The target was a SnoaL-like domain-containing protein from Actinomycetes.

Target sequence: MLTTNRAAIARPAFVEDFFERWAKAWNEHDGDAVAELCADDLIYDEPALGDTVHGRGAIRNFVTAMDTEFPDHKFSLEGLYGEVGRPAVLVAWRFTGTHAATGRKVEFHGDDRLEFGEDGLISAYRCLYDNHAVLRQLGETSSR

Starting antibody Fv, with VH and VL each numbered sequentially: VH: QITLKESGPTLVKPTQTLTLTCTFSGFSLSTKGVVVSWIRQPPGKALEWLASINSVGLKYYNPSLKSRLTVTKDTSKNQVVLTMTNMDPVDTATYYCARTGESPFDYWGQGTLVTVSS VL: DIQMTQSPSSLSTSVGDRVTITCRASQDISDLLAWYQQKPGKAPKLLIYDATSLQSGVASRFSGSGSGTDFTFTISSLQPEDVATYFCQQDLYGLWTFGQGTKLEIK

Structure prediction before any mutation:
Amino acid sequence: MLTTNRAAIARPAFVEDFFERWAKAWNEHDGDAVAELCADDLIYDEPALGDTVHGRGAIRNFVTAMDTEFPDHKFSLEGLYGEVGRPAVLVAWRFTGTHAATGRKVEFHGDDRLEFGEDGLISAYRCLYDNHAVLRQLGETSSR
Amino acid sequence: QITLKESGPTLVKPTQTLTLTCTFSGFSLSTKGVVVSWIRQPPGKALEWLASINSVGLKYYNPSLKSRLTVTKDTSKNQVVLTMTNMDPVDTATYYCARTGESPFDYWGQGTLVTVSS
Amino acid sequence: DIQMTQSPSSLSTSVGDRVTITCRASQDISDLLAWYQQKPGKAPKLLIYDATSLQSGVASRFSGSGSGTDFTFTISSLQPEDVATYFCQQDLYGLWTFGQGTKLEIK
């Protein structure tokens, strides 16, 4: 992990290098590798966890749980957008995976907003997707 | 011998959509750290950055124009395409595509004048 | 957003003179500033990047200095071929903002 200063994180090359490491860590289901990309005091918003949680340990545990629940899951890139004037990117993705306990296939879309601190680590990780759509595919919510 | 060239219509009517293609050679957008950008210059005025795209598809848009802009790439054709909706006479400008490599905007196309007139 | 203010807006001086152009950013942009030369009817040409680094193939009479918010571009001895408009530009966090330009003429 490179320590980067403010000037370095302003460049598209930093974001390009970071995204490669980020995508690899997520698609290898490596909770420790994902956590290493995040600040100790990470602010993590994940729909499956409810309210905002704090600390890189929270995202580590989430990745580990997701690997258990969907051991074949993959994230496919649908778009990458830089936030002008801020050290932040938006990642649009598609998830595919097979639920281990039921054999049901799940596919859905979402967005991650990654905001970087001056140390080049993710300081705020905001994930947005329709968790109800996931639960419906798993058969947990069958009517309204 | 890095070159970039802008192509597309030179006359557009108000409200129409402008589509410009940047075709480049001597480098690949698959190369790490390379960015292709669109910049415009109204006659006698300052340069205005519009949009950029890099090797992994990371996009940046000028916030004042974001709702009107789409940038895409075709790495196999060495092309980057800009689409700008709802053109207005104030959008009359020379449109450039430019590369960023080890230094920013180190190579530019010759530019194409786009006139927006009824 | 970041605003870039150049001064002067125009300058007329003699061959051999030292030329100084300044650029001020509305907030700290570290050393993320470039200088470009643009001749009439031509695309801009990169001269200086990262505030002080000379682009390959650019004459050594061109130089840049500064960091943070205040930046200076210098031509140590003006040549006839240096008649052009000069722009500063910053690239903090994917925000590429250009200064309004300085038109340089020879008396």

All structures and binding outcomes here were predicted by computation, and none was measured.

## Mutant 1: VH G57M

The CDR-H2 edit VH G57M gave a poorer predicted binder than the starting design. VH Gly57 had only grazed target Leu80, and methionine added just a glancing contact with target Glu78. These marginal contacts did not explain the decline. The starting design remained the parent sequence.

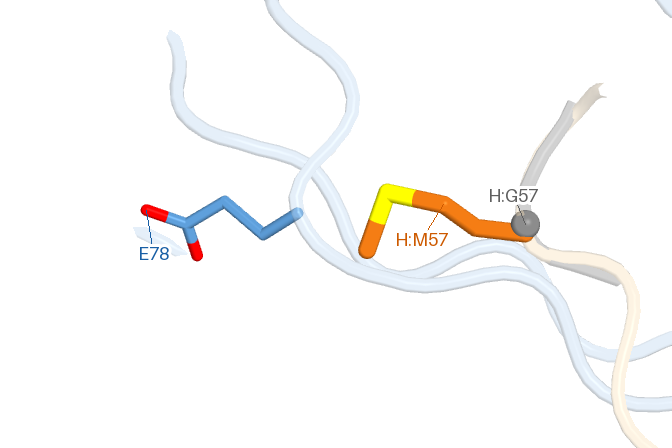
VH G57M with target Glu78, showing the old residue in gray, the new side chain in orange and the target in blue. Each close-up shows one of several predicted models, with close polar atoms joined by dashes; some don't hold up in repeat predictions, and the text doesn't count them.

## Mutant 2: VL S30D

With VL S30D in CDR-L1, the mutant outperformed the parent sequence in silico. Serine had made little contact beyond brushing target Ala7, whereas aspartate formed a salt bridge with target Arg6. The gain probably came from giving an underused position a negative charge within reach of that arginine. The edit was carried forward.

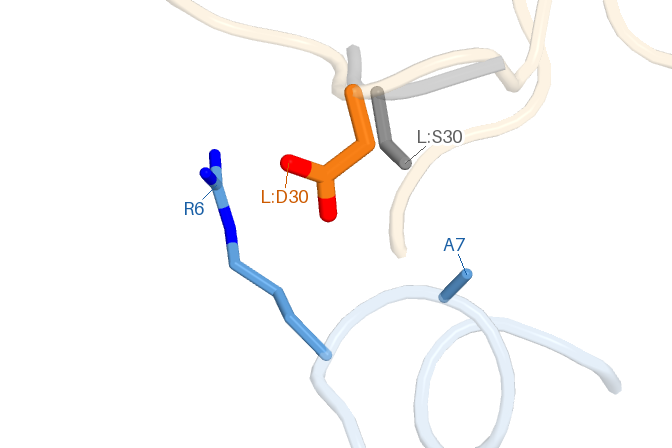
VL S30D with target Arg6 and Ala7.

## Mutant 3: VH L58V

VH L58V, in CDR-H2, produced a much poorer predicted binder than the parent sequence and was dropped. Leucine had rested against a hydrophobic patch formed by target Pro12, Val15, Leu80 and Tyr81. The mutant could not be placed reliably on the target, so its contacts were unknown. Valine is shorter and branches closer to the backbone, and it may have been unable to fill the patch.

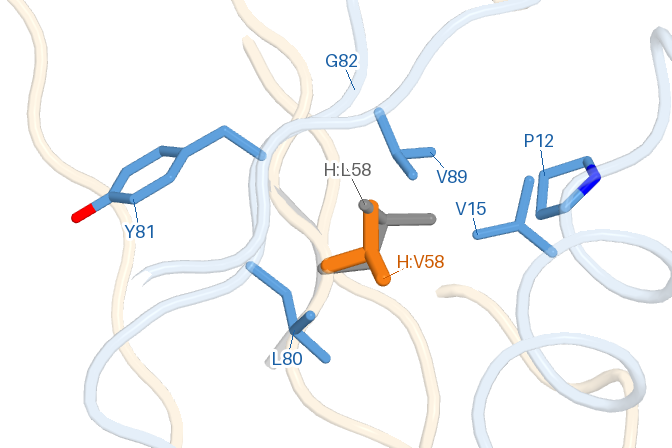
VH L58V with target Pro12, Val15, Leu80, Tyr81, Gly82 and Val89.

## Mutant 4: VH G57K/VL D50S

Combining edits in CDR-H2 and CDR-L2, VH G57K/VL D50S performed about level with the parent sequence in silico. VH Lys57, like the glycine before it, only skimmed target Leu80. VL Ser50 kept a faint contact with target Arg11 in place of the aspartate's salt bridge.

That bridge may have been dispensable because VL Asp91 also paired with Arg11, although the edits could instead have offset each other. Neither was kept.

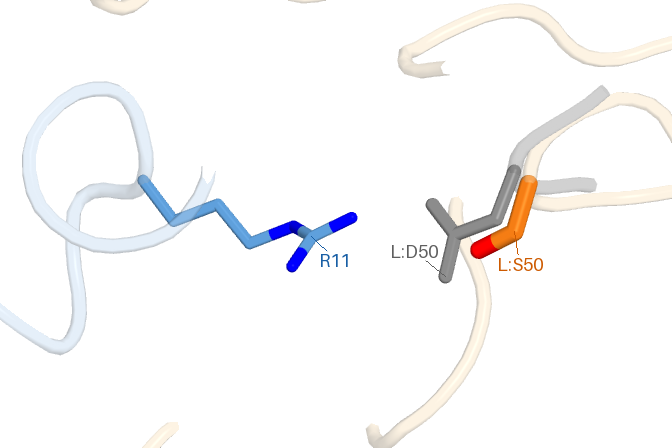
VL D50S with target Arg11.

## Mutant 5: VH L58Y

The VH L58Y mutant underperformed the parent sequence by a wide margin in silico and was discarded. No dependable complex emerged to show how tyrosine would meet the patch around target Val15 and Leu80. Since both the smaller valine and this larger, more polar ring fared badly, the site appeared to require something close to leucine's size and shape.

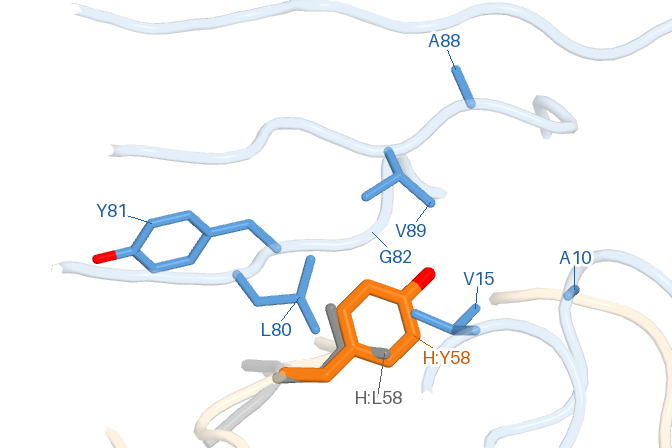
VH L58Y with target Ala10, Val15, Leu80, Tyr81, Gly82, Ala88 and Val89.

## Mutant 6: VH N54D

VH N54D, also in CDR-H2, made a far poorer predicted binder, and the parent sequence stayed unchanged. Asparagine had lightly touched target Pro12 and Glu16, while the mutant's binding geometry was uncertain. Aspartate has nearly the same shape but carries a negative charge, so repulsion from Glu16 was a plausible cause. Sparse contacts had not meant that the position was free to vary.

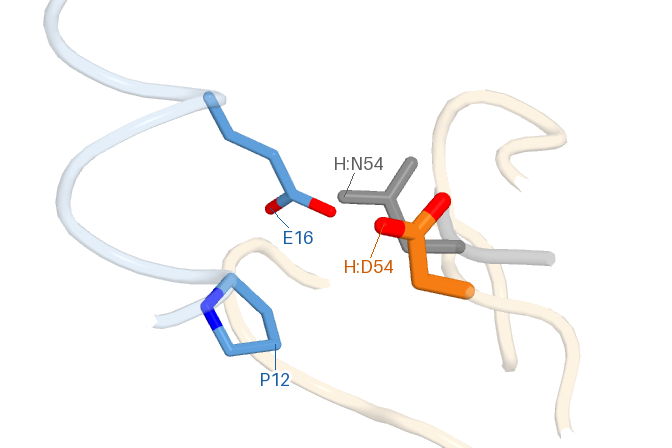
VH N54D with target Pro12 and Glu16.

## Mutant 7: VH V56I/K59I

The paired CDR-H2 edits VH V56I/K59I yielded a better predicted binder than the parent sequence. VH Val56 had packed against target Glu16 alone, and the larger isoleucine also reached target Phe19 and Leu80. VH Ile59 preserved the lysine's packing against target Tyr81 and its main-chain hydrogen bonds to the backbone of target Leu80 and Gly82.

Added hydrophobic contact at position 56 was the visible difference, but isoleucine at 59 might also have favored an extended backbone beside the target strand. Neither edit was tested alone, so the credit could not be divided. Both entered the parent sequence.

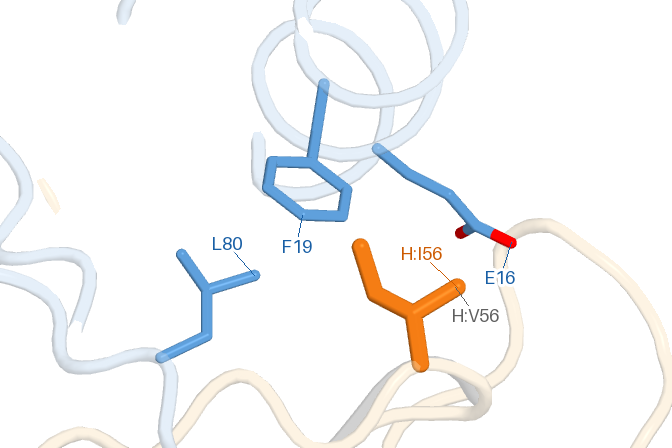
VH V56I with target Glu16, Phe19 and Leu80.

## Mutant 8: VH I56Y

In silico, VH I56Y greatly underperformed the new parent sequence. Tyrosine retained the isoleucine's contacts with target Glu16, Phe19 and Leu80 and extended to target Glu20, so lost contacts could not account for the result. The ring may have fitted awkwardly or shielded the acidic side chains from water. Isoleucine was retained.

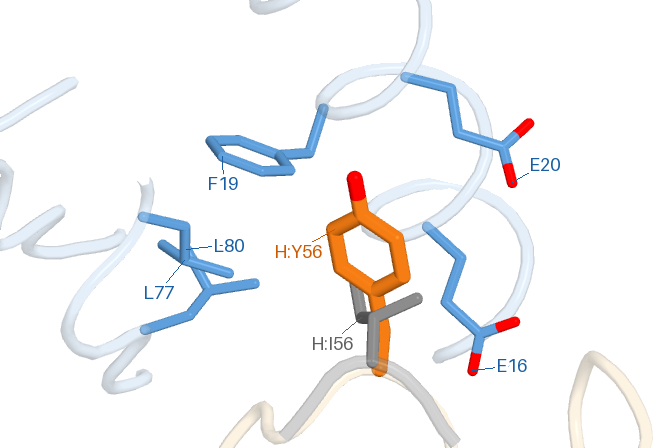
VH I56Y with target Glu16, Phe19, Glu20, Leu77 and Leu80.

## Mutant 9: VH I56P/VL L92D

VH I56P/VL L92D, spanning CDR-H2 and CDR-L3, was a much poorer predicted binder than the parent sequence. VH Pro56 still met target Glu16 but no longer reached Phe19 or Leu80. VL Leu92 had only brushed target Arg6 and Ala10, and aspartate there formed a salt bridge with Arg6.

Elsewhere, VL Asp30 lost its own bridge to Arg6, VH Ser55 lost its hydrogen bond to Glu16, and VL Tyr93 lost its backbone hydrogen bond with target Gly85. Proline may have distorted CDR-H2, and the new aspartate may have competed for the arginine, but their effects could not be separated. Both edits were dropped.

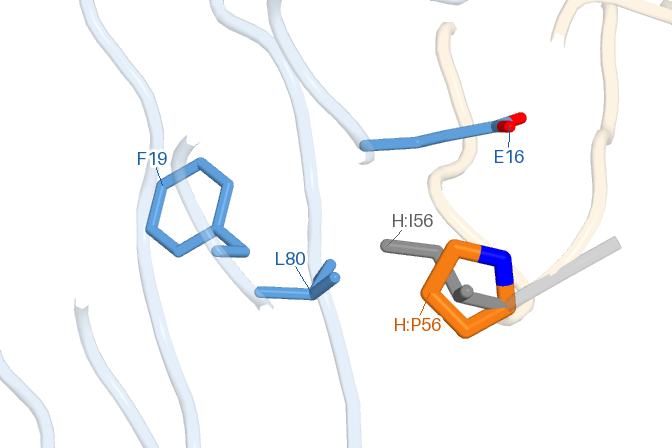
VH I56P with target Glu16, Phe19 and Leu80.

## Mutant 10: VH K32F

The CDR-H1 edit VH K32F left the mutant a far poorer predicted binder than the parent sequence, and it was not adopted. Lysine had lain against target Glu16 and Asp17 and formed salt bridges with Asp17 and Glu20. The phenylalanine mutant had no trustworthy modelled complex. An uncharged ring cannot make those bridges, which suggested that this acidic face of the target helix needed a positive partner.

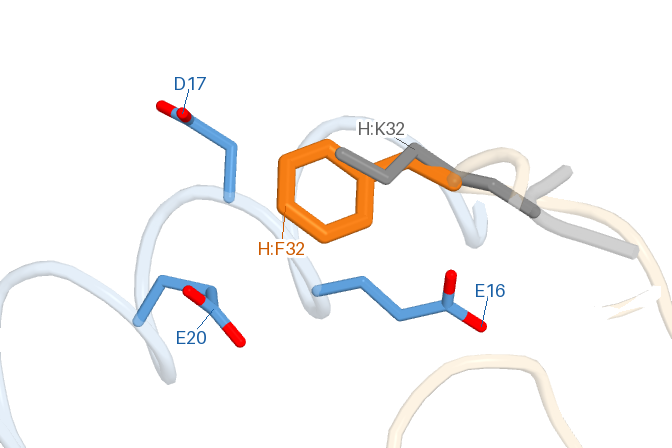
VH K32F with target Glu16, Asp17 and Glu20.

## Mutant 11: VH G33M

At the next CDR-H1 position, VH G33M underperformed the parent sequence in silico. Methionine kept the glycine's backbone hydrogen bond to target Glu16 and added packing against target Ala13, while VH Tyr60 gained contact with target Pro12. The contacts therefore offered no clear explanation. The loop may have depended on glycine's small size or backbone freedom, and glycine stayed.

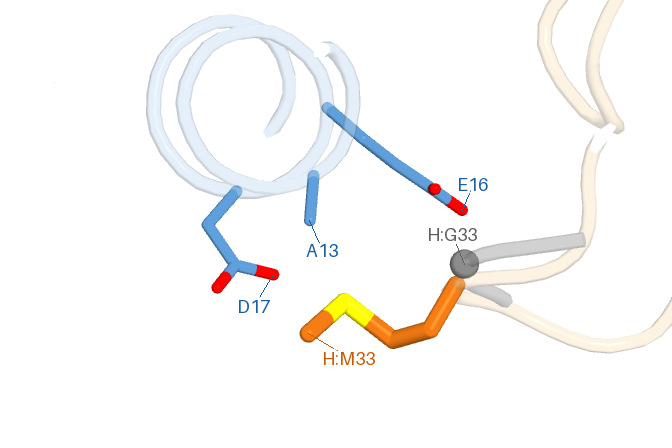
VH G33M with target Ala13, Glu16 and Asp17.

## Mutant 12: VL L95D

VL L95D, in CDR-L3, produced a much better predicted binder than the parent sequence and was carried forward. Aspartate packed against target Val84, as leucine had. The differences appeared elsewhere: VH Tyr60 now lay against target Pro12, and VL Asp91 added packing against target Arg11.

A smaller, charged residue may have let neighboring loops settle more closely onto the target. That reading was tentative, since Asp95 made no salt bridge to the target and the same Tyr60 contact had appeared in the underperforming VH G33M mutant.

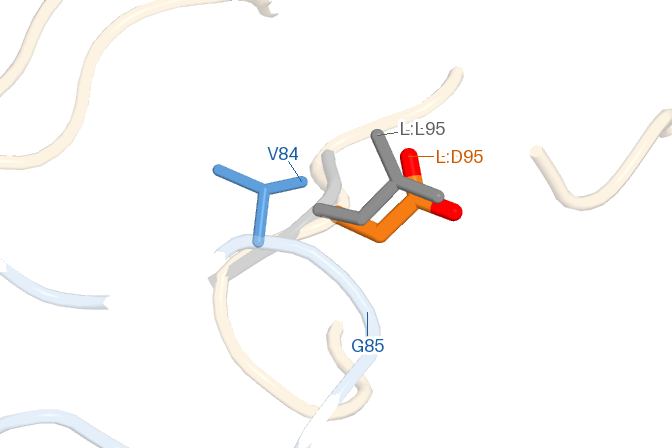
VL L95D with target Val84 and Gly85.

## Mutant 13: VH G33Y/VL Y93I

Together, VH G33Y/VL Y93I in CDR-H1 and CDR-L3 underperformed the parent sequence heavily in silico. VH Gly33 had hydrogen-bonded through its backbone to target Glu16. VL Tyr93 had packed against target Arg6, Ile9, Ala10, Gly85, Arg86 and Pro87, with main-chain hydrogen bonds to Ala10 and Gly85.

The mutant's placement was too uncertain to reveal new contacts. Crowding at VH position 33, loss of the broad aromatic surface at VL position 93, or both could have been responsible. Neither edit was retained.

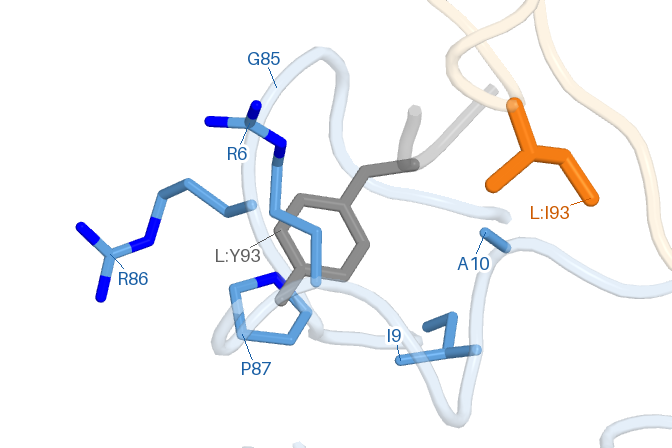
VL Y93I with target Arg6, Ile9, Ala10, Gly85, Arg86 and Pro87.

## Mutant 14: VL D28Y

With VL D28Y in CDR-L1, the mutant was a poorer predicted binder than the parent sequence. Aspartate had engaged target Arg6 through both a backbone hydrogen bond and a salt bridge, and tyrosine preserved only the hydrogen bond. Losing the charge pair was the likely cause, consistent with the benefit of nearby VL S30D. The edit was dropped.

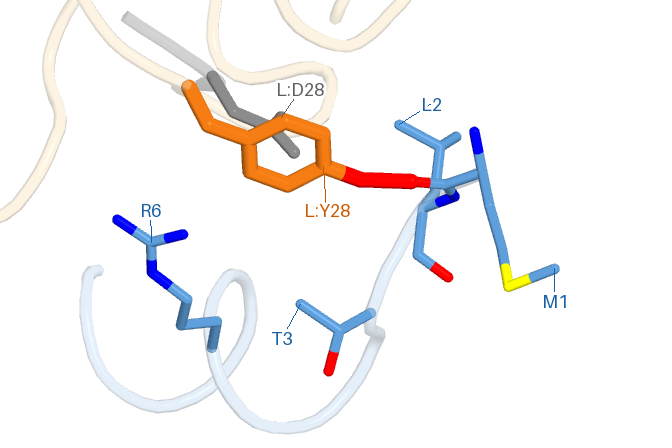
VL D28Y with target Met1, Leu2, Thr3 and Arg6.

## The resulting design and the target's preferences

The best design overall was mutant 12, which carried VH V56I/K59I and VL S30D/L95D. It was a far better predicted binder than the starting Fv, and its interface was modelled with confidence.

Final sequence: VH: QITLKESGPTLVKPTQTLTLTCTFSGFSLSTKGVVVSWIRQPPGKALEWLASINSIGLIYYNPSLKSRLTVTKDTSKNQVVLTMTNMDPVDTATYYCARTGESPFDYWGQGTLVTVSS VL: DIQMTQSPSSLSTSVGDRVTITCRASQDIDDLLAWYQQKPGKAPKLLIYDATSLQSGVASRFSGSGSGTDFTFTISSLQPEDVATYFCQQDLYGDWTFGQGTKLEIK

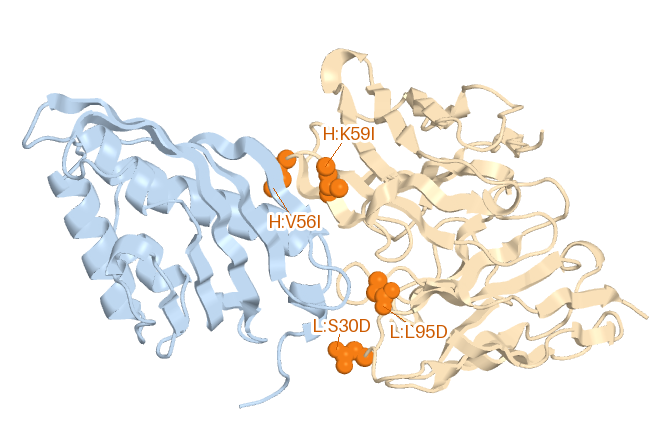
The whole final complex, with the target in pale blue, the binder in pale orange and side chains that differ from the start as orange spheres.

The predictions favored matching the target's local charges. Aspartates at VL positions 28 and 30 suited target Arg6, while lysine at VH position 32 suited target Asp17 and Glu20. VL Asp50 and Asp91 both paired with target Arg11, although Asp50 was replaced without net cost in a double mutant. Aspartate was also strongly preferred to leucine at VL position 95, beside target Val84, for reasons the contacts left unclear.

On the hydrophobic surface, the predictions favored closely fitting aliphatic side chains: leucine at VH position 58 against target Pro12, Val15, Leu80 and Tyr81, and isoleucines at VH positions 56 and 59, tested as a pair. The modelled interface also rested on backbone pairing by VH Ile59 and VL Tyr93 and on that tyrosine's broad packing, though neither position was edited alone.

The predictions argued against valine or tyrosine at VH position 58, tyrosine at VH position 56, an acid at VH position 54, bulk in place of VH Gly33, methionine at VH position 57, and aromatic replacements for VH Lys32 or VL Asp28. VH I56P, VL L92D and VL Y93I were suspect only as parts of double mutants. Extra contact alone was an unreliable guide, and the favored design combined complementary charges with modestly sized hydrophobic side chains while keeping its backbone hydrogen bonds intact.